The binder covers a mostly helical surface of its target, a peptidoglycan hydrolase-like protein with a peptidoglycan-binding domain, from Bacillaceae. This surface mixes hydrophobic side chains with amides and several acids. The binder is a nanobody (VHH) of 125 residues.

Target, possibly one domain of the full protein: MILRHGDRGKNVEQLQEDLLTLGENLPNYGADGHFGDETEAAVRSFQSRHNLHVDGVVGPETFGQIERLLAADEELYRVQVGAFSTRENAETIEEQLKNDGYDTYIVKG

Starting nanobody: QVQLQESGGGLVQAGGSLRLSCAASGGKYPLKTMGWFRQAPGKEREFVAASVGSRGTTYYADSVRGRFTISRDNAKNTVYLEMNSLKPEDTAVYYCAADRYDLDEPDEPENYFFWGQGTQVTVSS

Modelled complex:
């Protein structure tokens, strides 16, 4: 699938929503479902920022980068609260955190 | 990231039926196109069926039209393939595929970003 200047519809609207989510600007029209000059400029900006071929046309390479970046939004943020020489000491703090309502995990390493 | 998990494959006699399921999980964003492809040994992957968009417009390969039915449960992010009147020629690995866009050409595998691992369907004569 290819989206380019002049295209219209729900796929253009979805692309515009994706670009807004990923930090591009559509200040005049937003995600209006019309691939105009504003959307092309946002696509070119996205392509340049991510070292893609800069042509203002959304093809497989650009769609692929969009999907990869949206998947990164789903990454977990982990906080390591300590490191202990015995498992028993780690389990003591784990139990305290679980009693406070946290979901915890011990890693040996 | 979106994960697609197929189930329901197996061995069946010609004339029999199977129902495949594909559950999508792990995604933050809706999947607008879901479909089925298949690949027999020594052949290219071929289109079977797709459900496109919020209205769930259905598309079928000519070889399965009238025998297979695609359906979708958006609340469960699951697509189904009801396979009836199965023939030995239907023997293949069946792959679930999905995309976040309303695909214009849902019969083209290159248009799908997400793919399942495949499930084997074997139709004995």
């Amino acid at each position: 699938m290819i989206l380019r200047h002049g295209d219209r519809g729900k796929n253009v609207e979805q692309l515009q929503e994706d670009l807004l989510t990923l930090g591009e600007n559509l200040p005049n029209y937003g995600a209006d479902g019309h691939f105009g000059d504003e959307t092309e400029a946002a696509v070119r900006s996205f392509q340049s920022r991510h070292n893609l071929h800069v042509d203002g046309v959304v093809g497989p390479e650009t769609f692929g980068q969009i999907e990869r970046l949206l998947a990164a939004d789903e990454e977990l943020y982990r906080v390591q609260v300590g490191a202990f020489s015995t498992r028993e000491n780690a389990e003591t703090i784990e139990e305290q955190l679980k009693n406070d309502g946290y979901d915890t995990y011990i890693v040996k390493g | 990231q979106v994960q697609l998990q197929e189930s329901g494959g197996g061995l069946v006699q010609a004339g029999g039926s199977l129902r495949l399921s594909c559950a999508a999980s792990g995604g933050k964003y809706p999947l607008k196109t879901m479909g089925w492809f298949r690949q027999a040994p020594g052949k290219e992957r071929e289109f079977v069926a797709a459900s496109v968009g919020s209205r769930g417009t259905t598309y079928y390969a000519d070889s399965v039209r009238g025998r297979f039915t695609i359906s979708r449960d958006n609340a469960k992010n699951t697509v189904y393939l009801e396979m009836n009147s199965l023939k030995p020629e239907d023997t293949a690995v069946y792959y679930c595929a999905a995309d976040r866009y309303d695909l214009d050409e849902p019969d083209e595998p290159e248009n799908y970003f997400f793919w399942g691992q495949g499930t084997q369907v074997t139709v004995s004569s």

Numbering runs sequentially along each chain, with no antibody scheme. All structures here are predicted, and every outcome is computed from them rather than measured.

At the start, the binder's CDR3 supplies R100, Y101, D102, N111 and F113, which meet the target's N-terminal M1 and the helices carrying N11 to D18 and F63 to E67. In CDR1, K28, Y29 and K32 reach the target's E74, L70 and Q14, respectively, and framework Q1 also bonds to E74. Each variant changes the binder and is compared with the baseline, the best design so far.

## Variant 1: Y101->L/D102->Q

In the presence of Y101->L/D102->Q, predicted binding is greatly diminished. In the baseline, Y101 lies against the target's M1, N11, Q14, L15 and F63 and hydrogen-bonds to D18, while the D102 backbone bonds to target N11. The variant has no reliable pose. Leucine lacks both ring and hydroxyl, a plausible cause, though the changes are not separated.

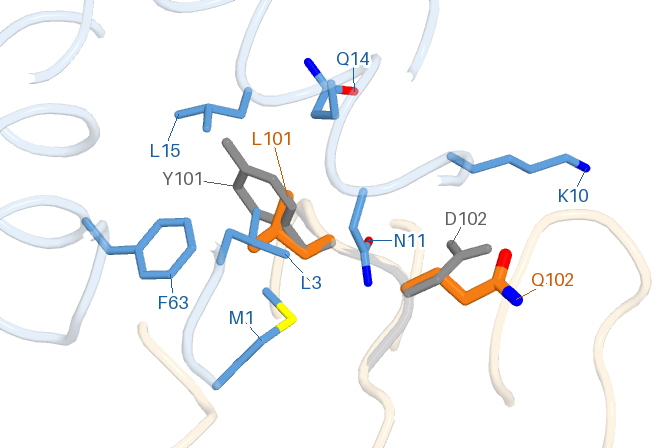
Y101->L/D102->Q laid onto the baseline pose near target M1, N11, Q14, L15 and F63, with old side chains gray, new ones orange and target residues blue. These views use one predicted model apiece and draw its polar contacts as dashes; some don't hold up in repeat predictions, and the text doesn't count them.

## Variant 2: K28->R/F114->W

With K28->R/F114->W in place, the binder is predicted to fall far below the baseline. K28 rests on the target's E74 and bonds to it through the backbone, while F114, in CDR3, only grazes target E67. Both replacements keep their chemical class but add bulk. No convincing complex emerges, and the old contacts do not explain why.

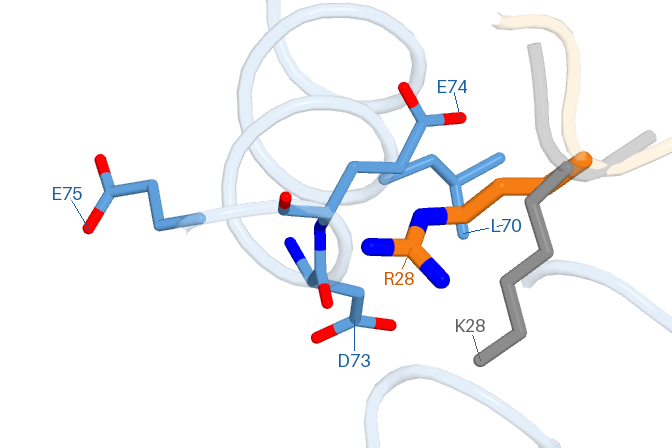
K28->R laid onto the baseline pose near target L70, D73 and E74.

## Variant 3: R100->Y/F113->S

The computed outcome for R100->Y/F113->S is strongly negative for binding. R100 forms salt bridges with the target's D18 and E67, and F113 covers target G64 and E67. The variant gives up a well-placed positive charge and a broad ring together, and either loss could explain its uncertain placement.

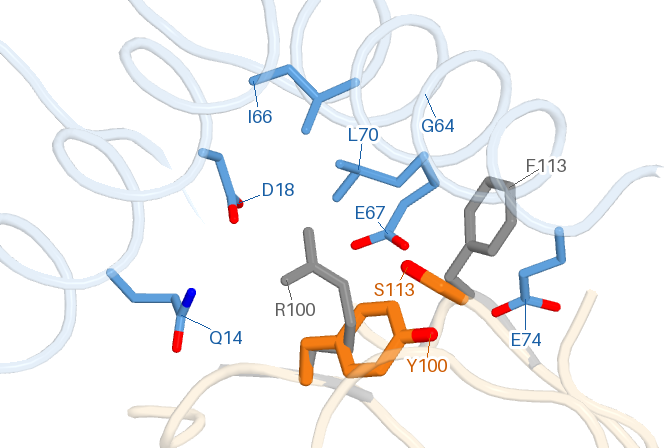
R100->Y/F113->S laid onto the baseline pose near target D18, G64 and E67.

## Variant 4: Y101->H/F114->P

Given Y101->H/F114->P, modelled binding drops sharply, and the pose is unresolved. Histidine is aromatic but shorter than tyrosine, so it may fail to span the target's hydrophobic patch and reach D18. Proline costs little direct contact at 114 but could distort the CDR3 backbone.

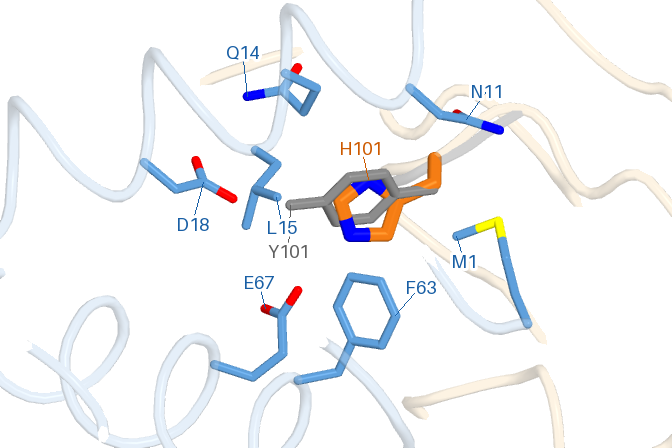
Y101->H laid onto the baseline pose near target L15, D18 and F63.

## Variant 5: Y101->I/N111->G

With Y101->I/N111->G, the binder is expected to underperform the baseline badly. Isoleucine offers no hydrogen bond to the target's D18, and glycine removes the side chain of N111, which bonds to the backbone of target M1. With no dependable pose, the blame cannot be divided.

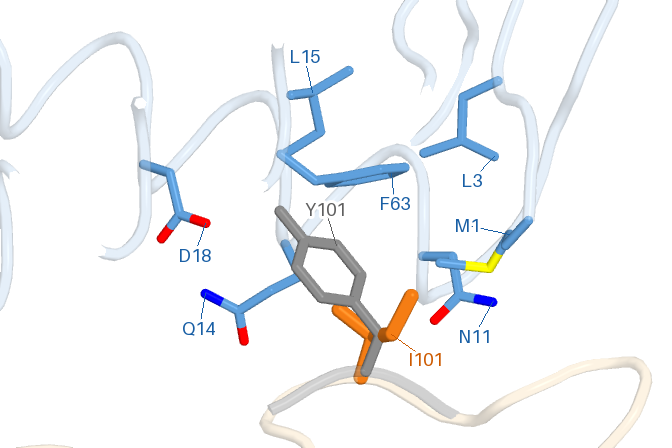
Y101->I laid onto the baseline pose near target M1, L15, D18 and F63.

## Variant 6: Y101->A

For Y101->A, the computed effect on binding is strongly negative. A methyl group replaces the ring that lies on the target's M1, N11, Q14, L15 and F63, along with the hydroxyl available to D18. This change alone leaves the pose unreliable, which suggests that Y101 anchors the interface.

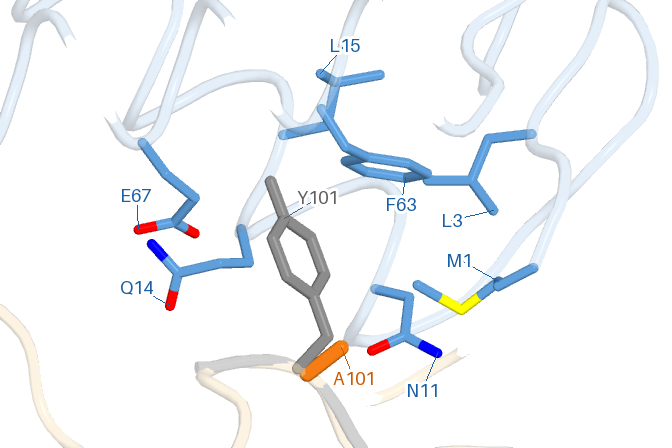
Y101->A laid onto the baseline pose near target M1, N11, L15 and F63.

## Variant 7: K28->V/F113->L

In the presence of K28->V/F113->L, predicted binding is much weaker, with no trustworthy pose. Valine lacks the length and charge of lysine beside the target's acidic E74, and leucine lacks the flat face that F113 presents to target G64 and E67. Either could matter.

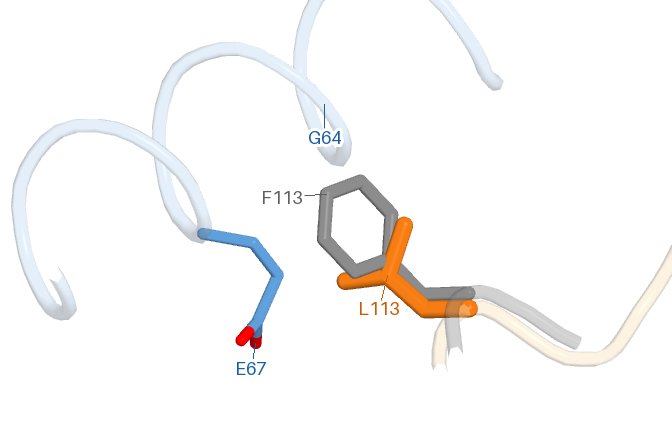
F113->L beside target G64 and E67.

## Variant 8: D102->W

With D102->W in place, the binder is predicted to outperform the baseline. The backbone hydrogen bond to the target's N11 survives, and the indole now packs against target K10 and N11. Lysine has a long aliphatic stem that suits an aromatic ring, so the added packing probably explains the gain. This variant becomes the baseline.

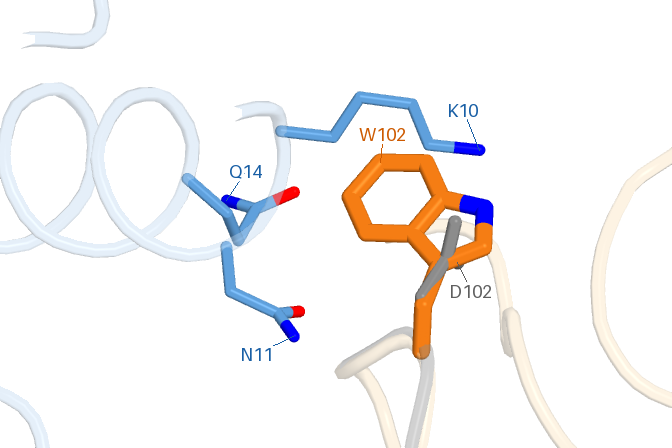
D102->W beside target K10, N11 and Q14.

## Variant 9: Y29->A/W102->Y

Against the new baseline, Y29->A/W102->Y is computed to be negative for binding. Y102 keeps tryptophan's contacts with the target's K10 and N11, but A29 no longer reaches target L70. Elsewhere, R100 stops packing on target E67 as F114 starts to, and N111 loses its bond to target M1. The lost hydrophobic contact at 29 is a likely contributor, though it is not isolated.

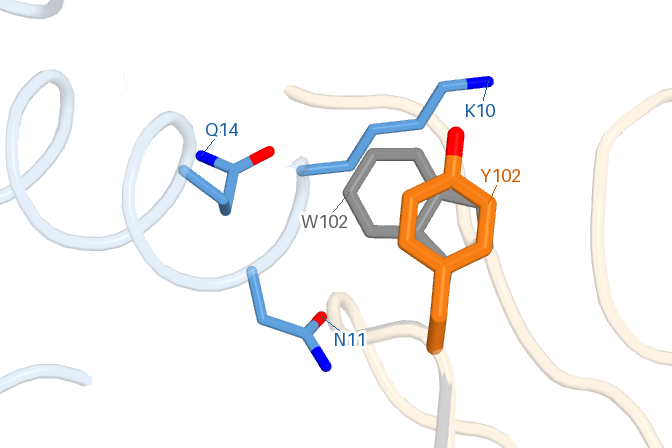
W102->Y beside target K10, N11 and Q14.

## Variant 10: Y101->S

With Y101->S, modelled binding is greatly diminished, and the binder finds no clear placement. Serine keeps a hydroxyl, but without the ring it presumably can neither reach the target's D18 nor cover L15 and F63. A hydroxyl alone does not substitute for tyrosine.

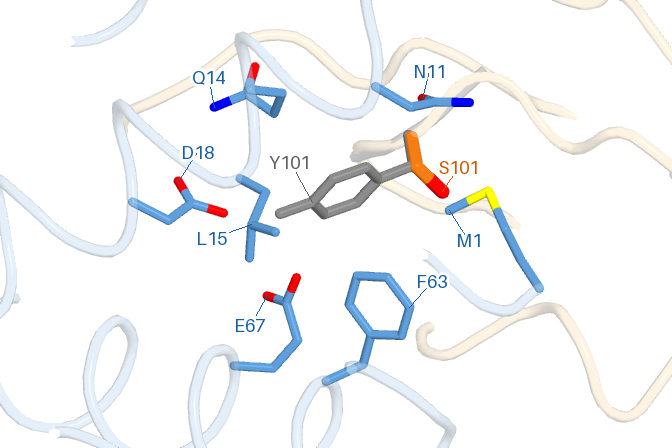
Y101->S laid onto the baseline pose near target L15, D18 and F63.

## Variant 11: R100->Y

Carrying R100->Y, the binder is predicted to trail the baseline by a wide margin. Here the change from variant 3 stands alone, and again the pose is unreliable. Neutral tyrosine cannot replace arginine's salt bridges to the target's D18 and E67, which points to that pairing as another anchor.

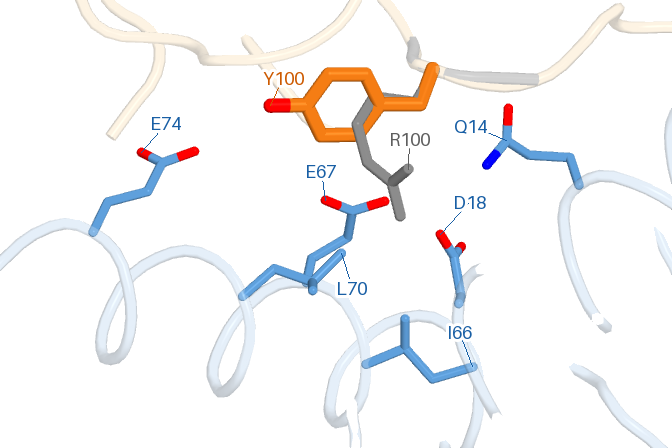
R100->Y laid onto the baseline pose near target D18 and E67.

## Variant 12: K32->D/W102->E

The computed result for K32->D/W102->E is strongly negative. K32 hydrogen-bonds to the target's Q14, and W102 packs on target K10 and N11. The variant, which has no credible pose, shortens one side chain, removes the other's ring and brings extra negative charge to an already acidic surface. All may contribute.

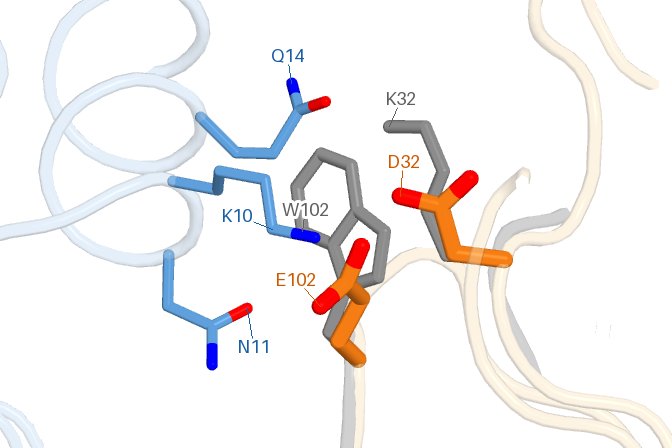
K32->D/W102->E laid onto the baseline pose near target K10, N11 and Q14.

## Variant 13: W102->Y/N111->G

In the presence of W102->Y/N111->G, predicted binding is about unchanged. Tyrosine again preserves the contacts with the target's K10 and N11, while G111 gives up the bond to target M1. That bond seems dispensable here, and tyrosine seems an adequate ring at 102, which strengthens the suspicion of Y29->A in variant 9. The baseline keeps W102 and N111.

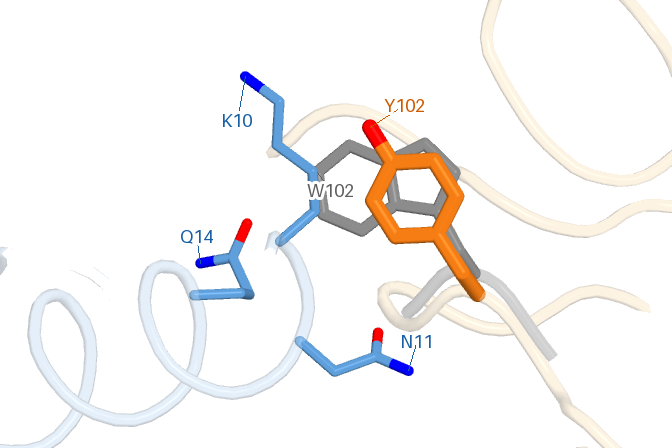
W102->Y beside target K10, N11 and Q14.

## Variant 14: K32->R/F113->Y

With K32->R/F113->Y in place, the binder is expected to beat the baseline. R32 keeps the hydrogen bond to the target's Q14. Y113 lies on target G64 and E67, whereas F113 in this baseline meets only E67. The binder's L103 also settles on target M1, while K28 loses its contacts with target E74 and a salt bridge to D73. Better CDR3 packing may outweigh those losses, but neither change can be credited alone. Both are carried forward.

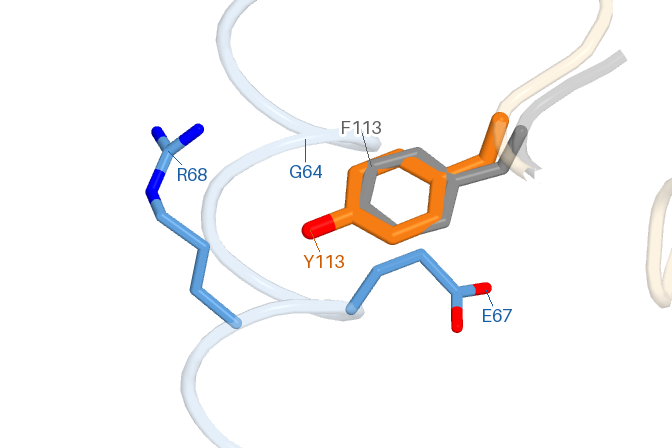
F113->Y beside target G64, E67 and R68.

## Variant 15: R32->S/Y113->D

R32->S/Y113->D is computed to be strongly negative for binding, and the complex is poorly defined. Serine is probably too short to keep the bond to the target's Q14. Aspartate replaces the ring over target G64 and E67 with a carboxylate that E67 may repel.

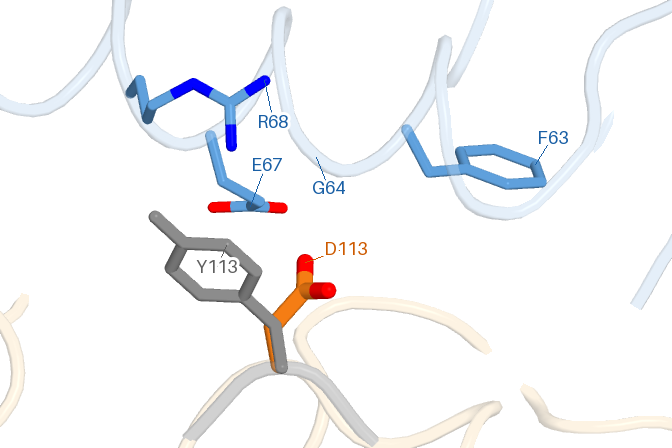
Y113->D laid onto the baseline pose near target G64, E67 and R68.

## Variant 16: E105->D/Y113->N

In the presence of E105->D/Y113->N, predicted binding is enhanced. E105, in CDR3, has no lasting target contact, but the shorter D105 hydrogen-bonds to the backbone of target M1. N113 leaves target G64 yet still packs on E67, so a ring is not required here. The binder's E110 gains contact with target P60, while its D99 comes close to the like-charged E67. The new bond may help, though the changes are not separated. Both enter the baseline.

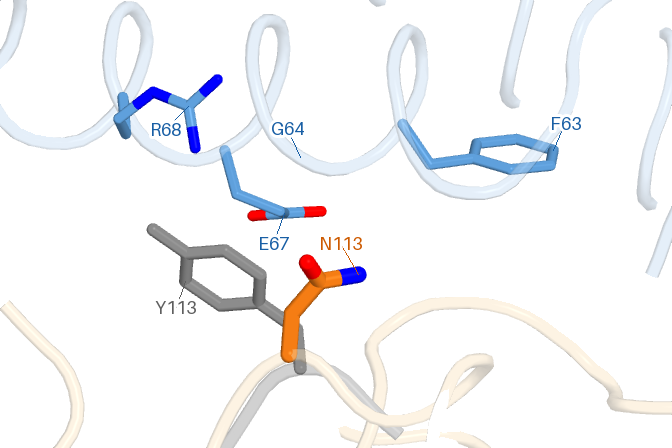
Y113->N beside target G64, E67 and R68.

## Variant 17: R100->K/L103->T

With R100->K/L103->T, the binder is predicted to do far worse than the baseline, and its pose is uncertain. Lysine keeps the charge but lacks the broad guanidinium that can engage the target's D18 and E67 together. Threonine offers less hydrophobic surface to target M1 than leucine does. Either loss could be responsible.

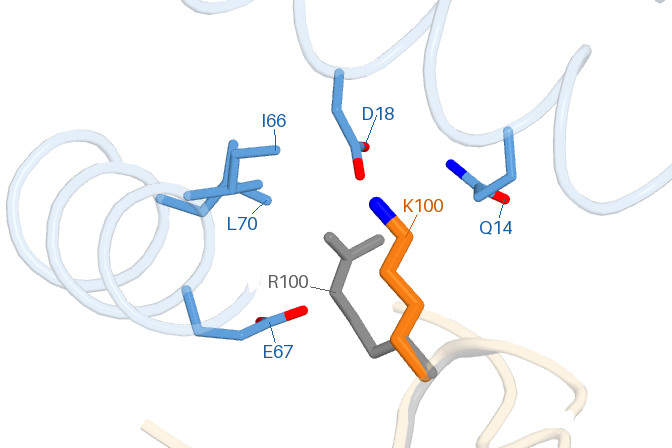
R100->K laid onto the baseline pose near target D18 and E67.

## Variant 18: Y101->M/N113->I

The computed outcome for Y101->M/N113->I is strongly negative. M101 packs on the same target residues as tyrosine but loses the hydrogen bonds to D18 and, in this baseline, the L15 backbone. I113 still meets target E67. Elsewhere, the binder's Q1 loses its bond to target E74, D104 leaves target M1, and D99 moves away from E67. Packing alone seems insufficient at 101, although the change at 113 may share the blame.

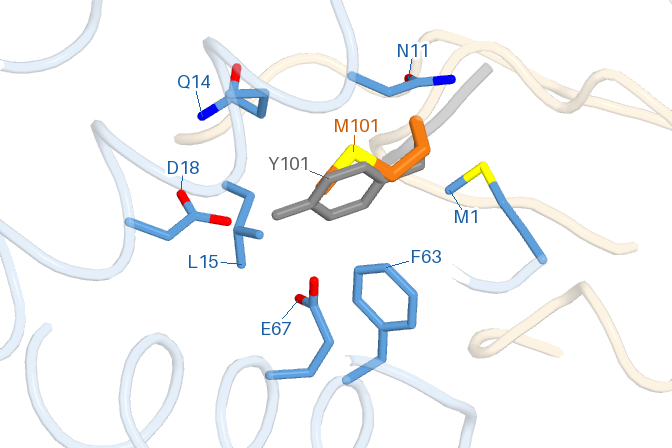
Y101->M beside target M1, L15, D18 and F63.

## Variant 19: W102->D

With W102->D restoring the original residue, predicted binding is diminished. The backbone bond to the target's N11 remains, but packing on K10 and N11 disappears, and R32 loses its bond to target Q14. This mirrors variant 8 and supports the value of a ring at 102.

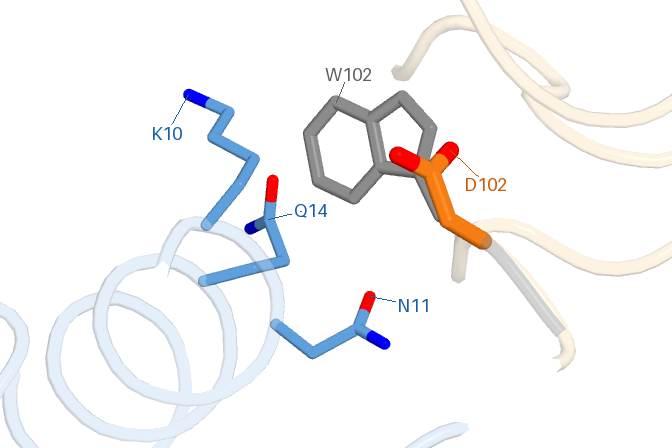
W102->D beside target K10, N11 and Q14.

## The resulting design and what the target asks for

The best design overall is variant 16, which differs from the start by K32->R/D102->W/E105->D/F113->N. It is predicted to bind far better than the starting nanobody, with a confidently modelled interface.

Its sequence: QVQLQESGGGLVQAGGSLRLSCAASGGKYPLRTMGWFRQAPGKEREFVAASVGSRGTTYYADSVRGRFTISRDNAKNTVYLEMNSLKPEDTAVYYCAADRYWLDDPDEPENYNFWGQGTQVTVSS

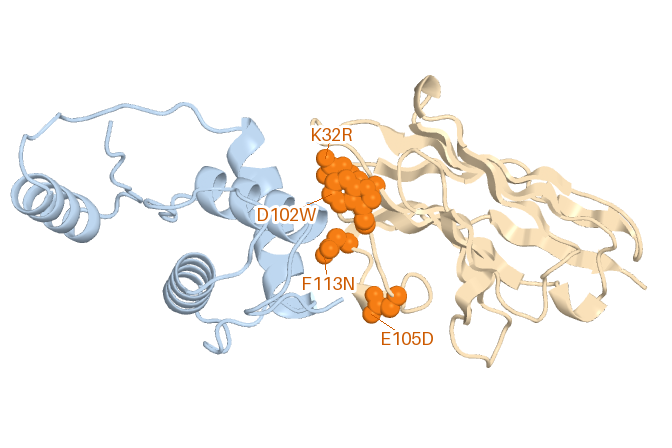
The whole final complex, with the target pale blue, the binder pale orange and side chains that differ from the start as orange spheres.

The predictions favor a core of three adjacent CDR3 residues. Position 100 calls for arginine, bridging the target's D18 and E67. Position 101 calls for tyrosine, which combines packing on target M1, N11, Q14, L15 and F63 with hydrogen bonds to D18 and the L15 backbone. Position 102 does best with a large aromatic side chain against target K10 and N11: tryptophan, or probably tyrosine.

Around this core, the evidence comes from paired changes and is less certain. The predictions favor a long basic residue at 32 for target Q14, tyrosine at 29 for target L70, and leucine at 103 and aspartate at 105 for target M1. Position 113 accommodates phenylalanine, tyrosine or asparagine against target E67, and N111 appears optional.

Above all, the predictions argue against replacing R100 or Y101, even with similar residues. They also disfavor giving up the ring at 102 for an acid and, more tentatively, short side chains at 29 or 32 and an acid at 113.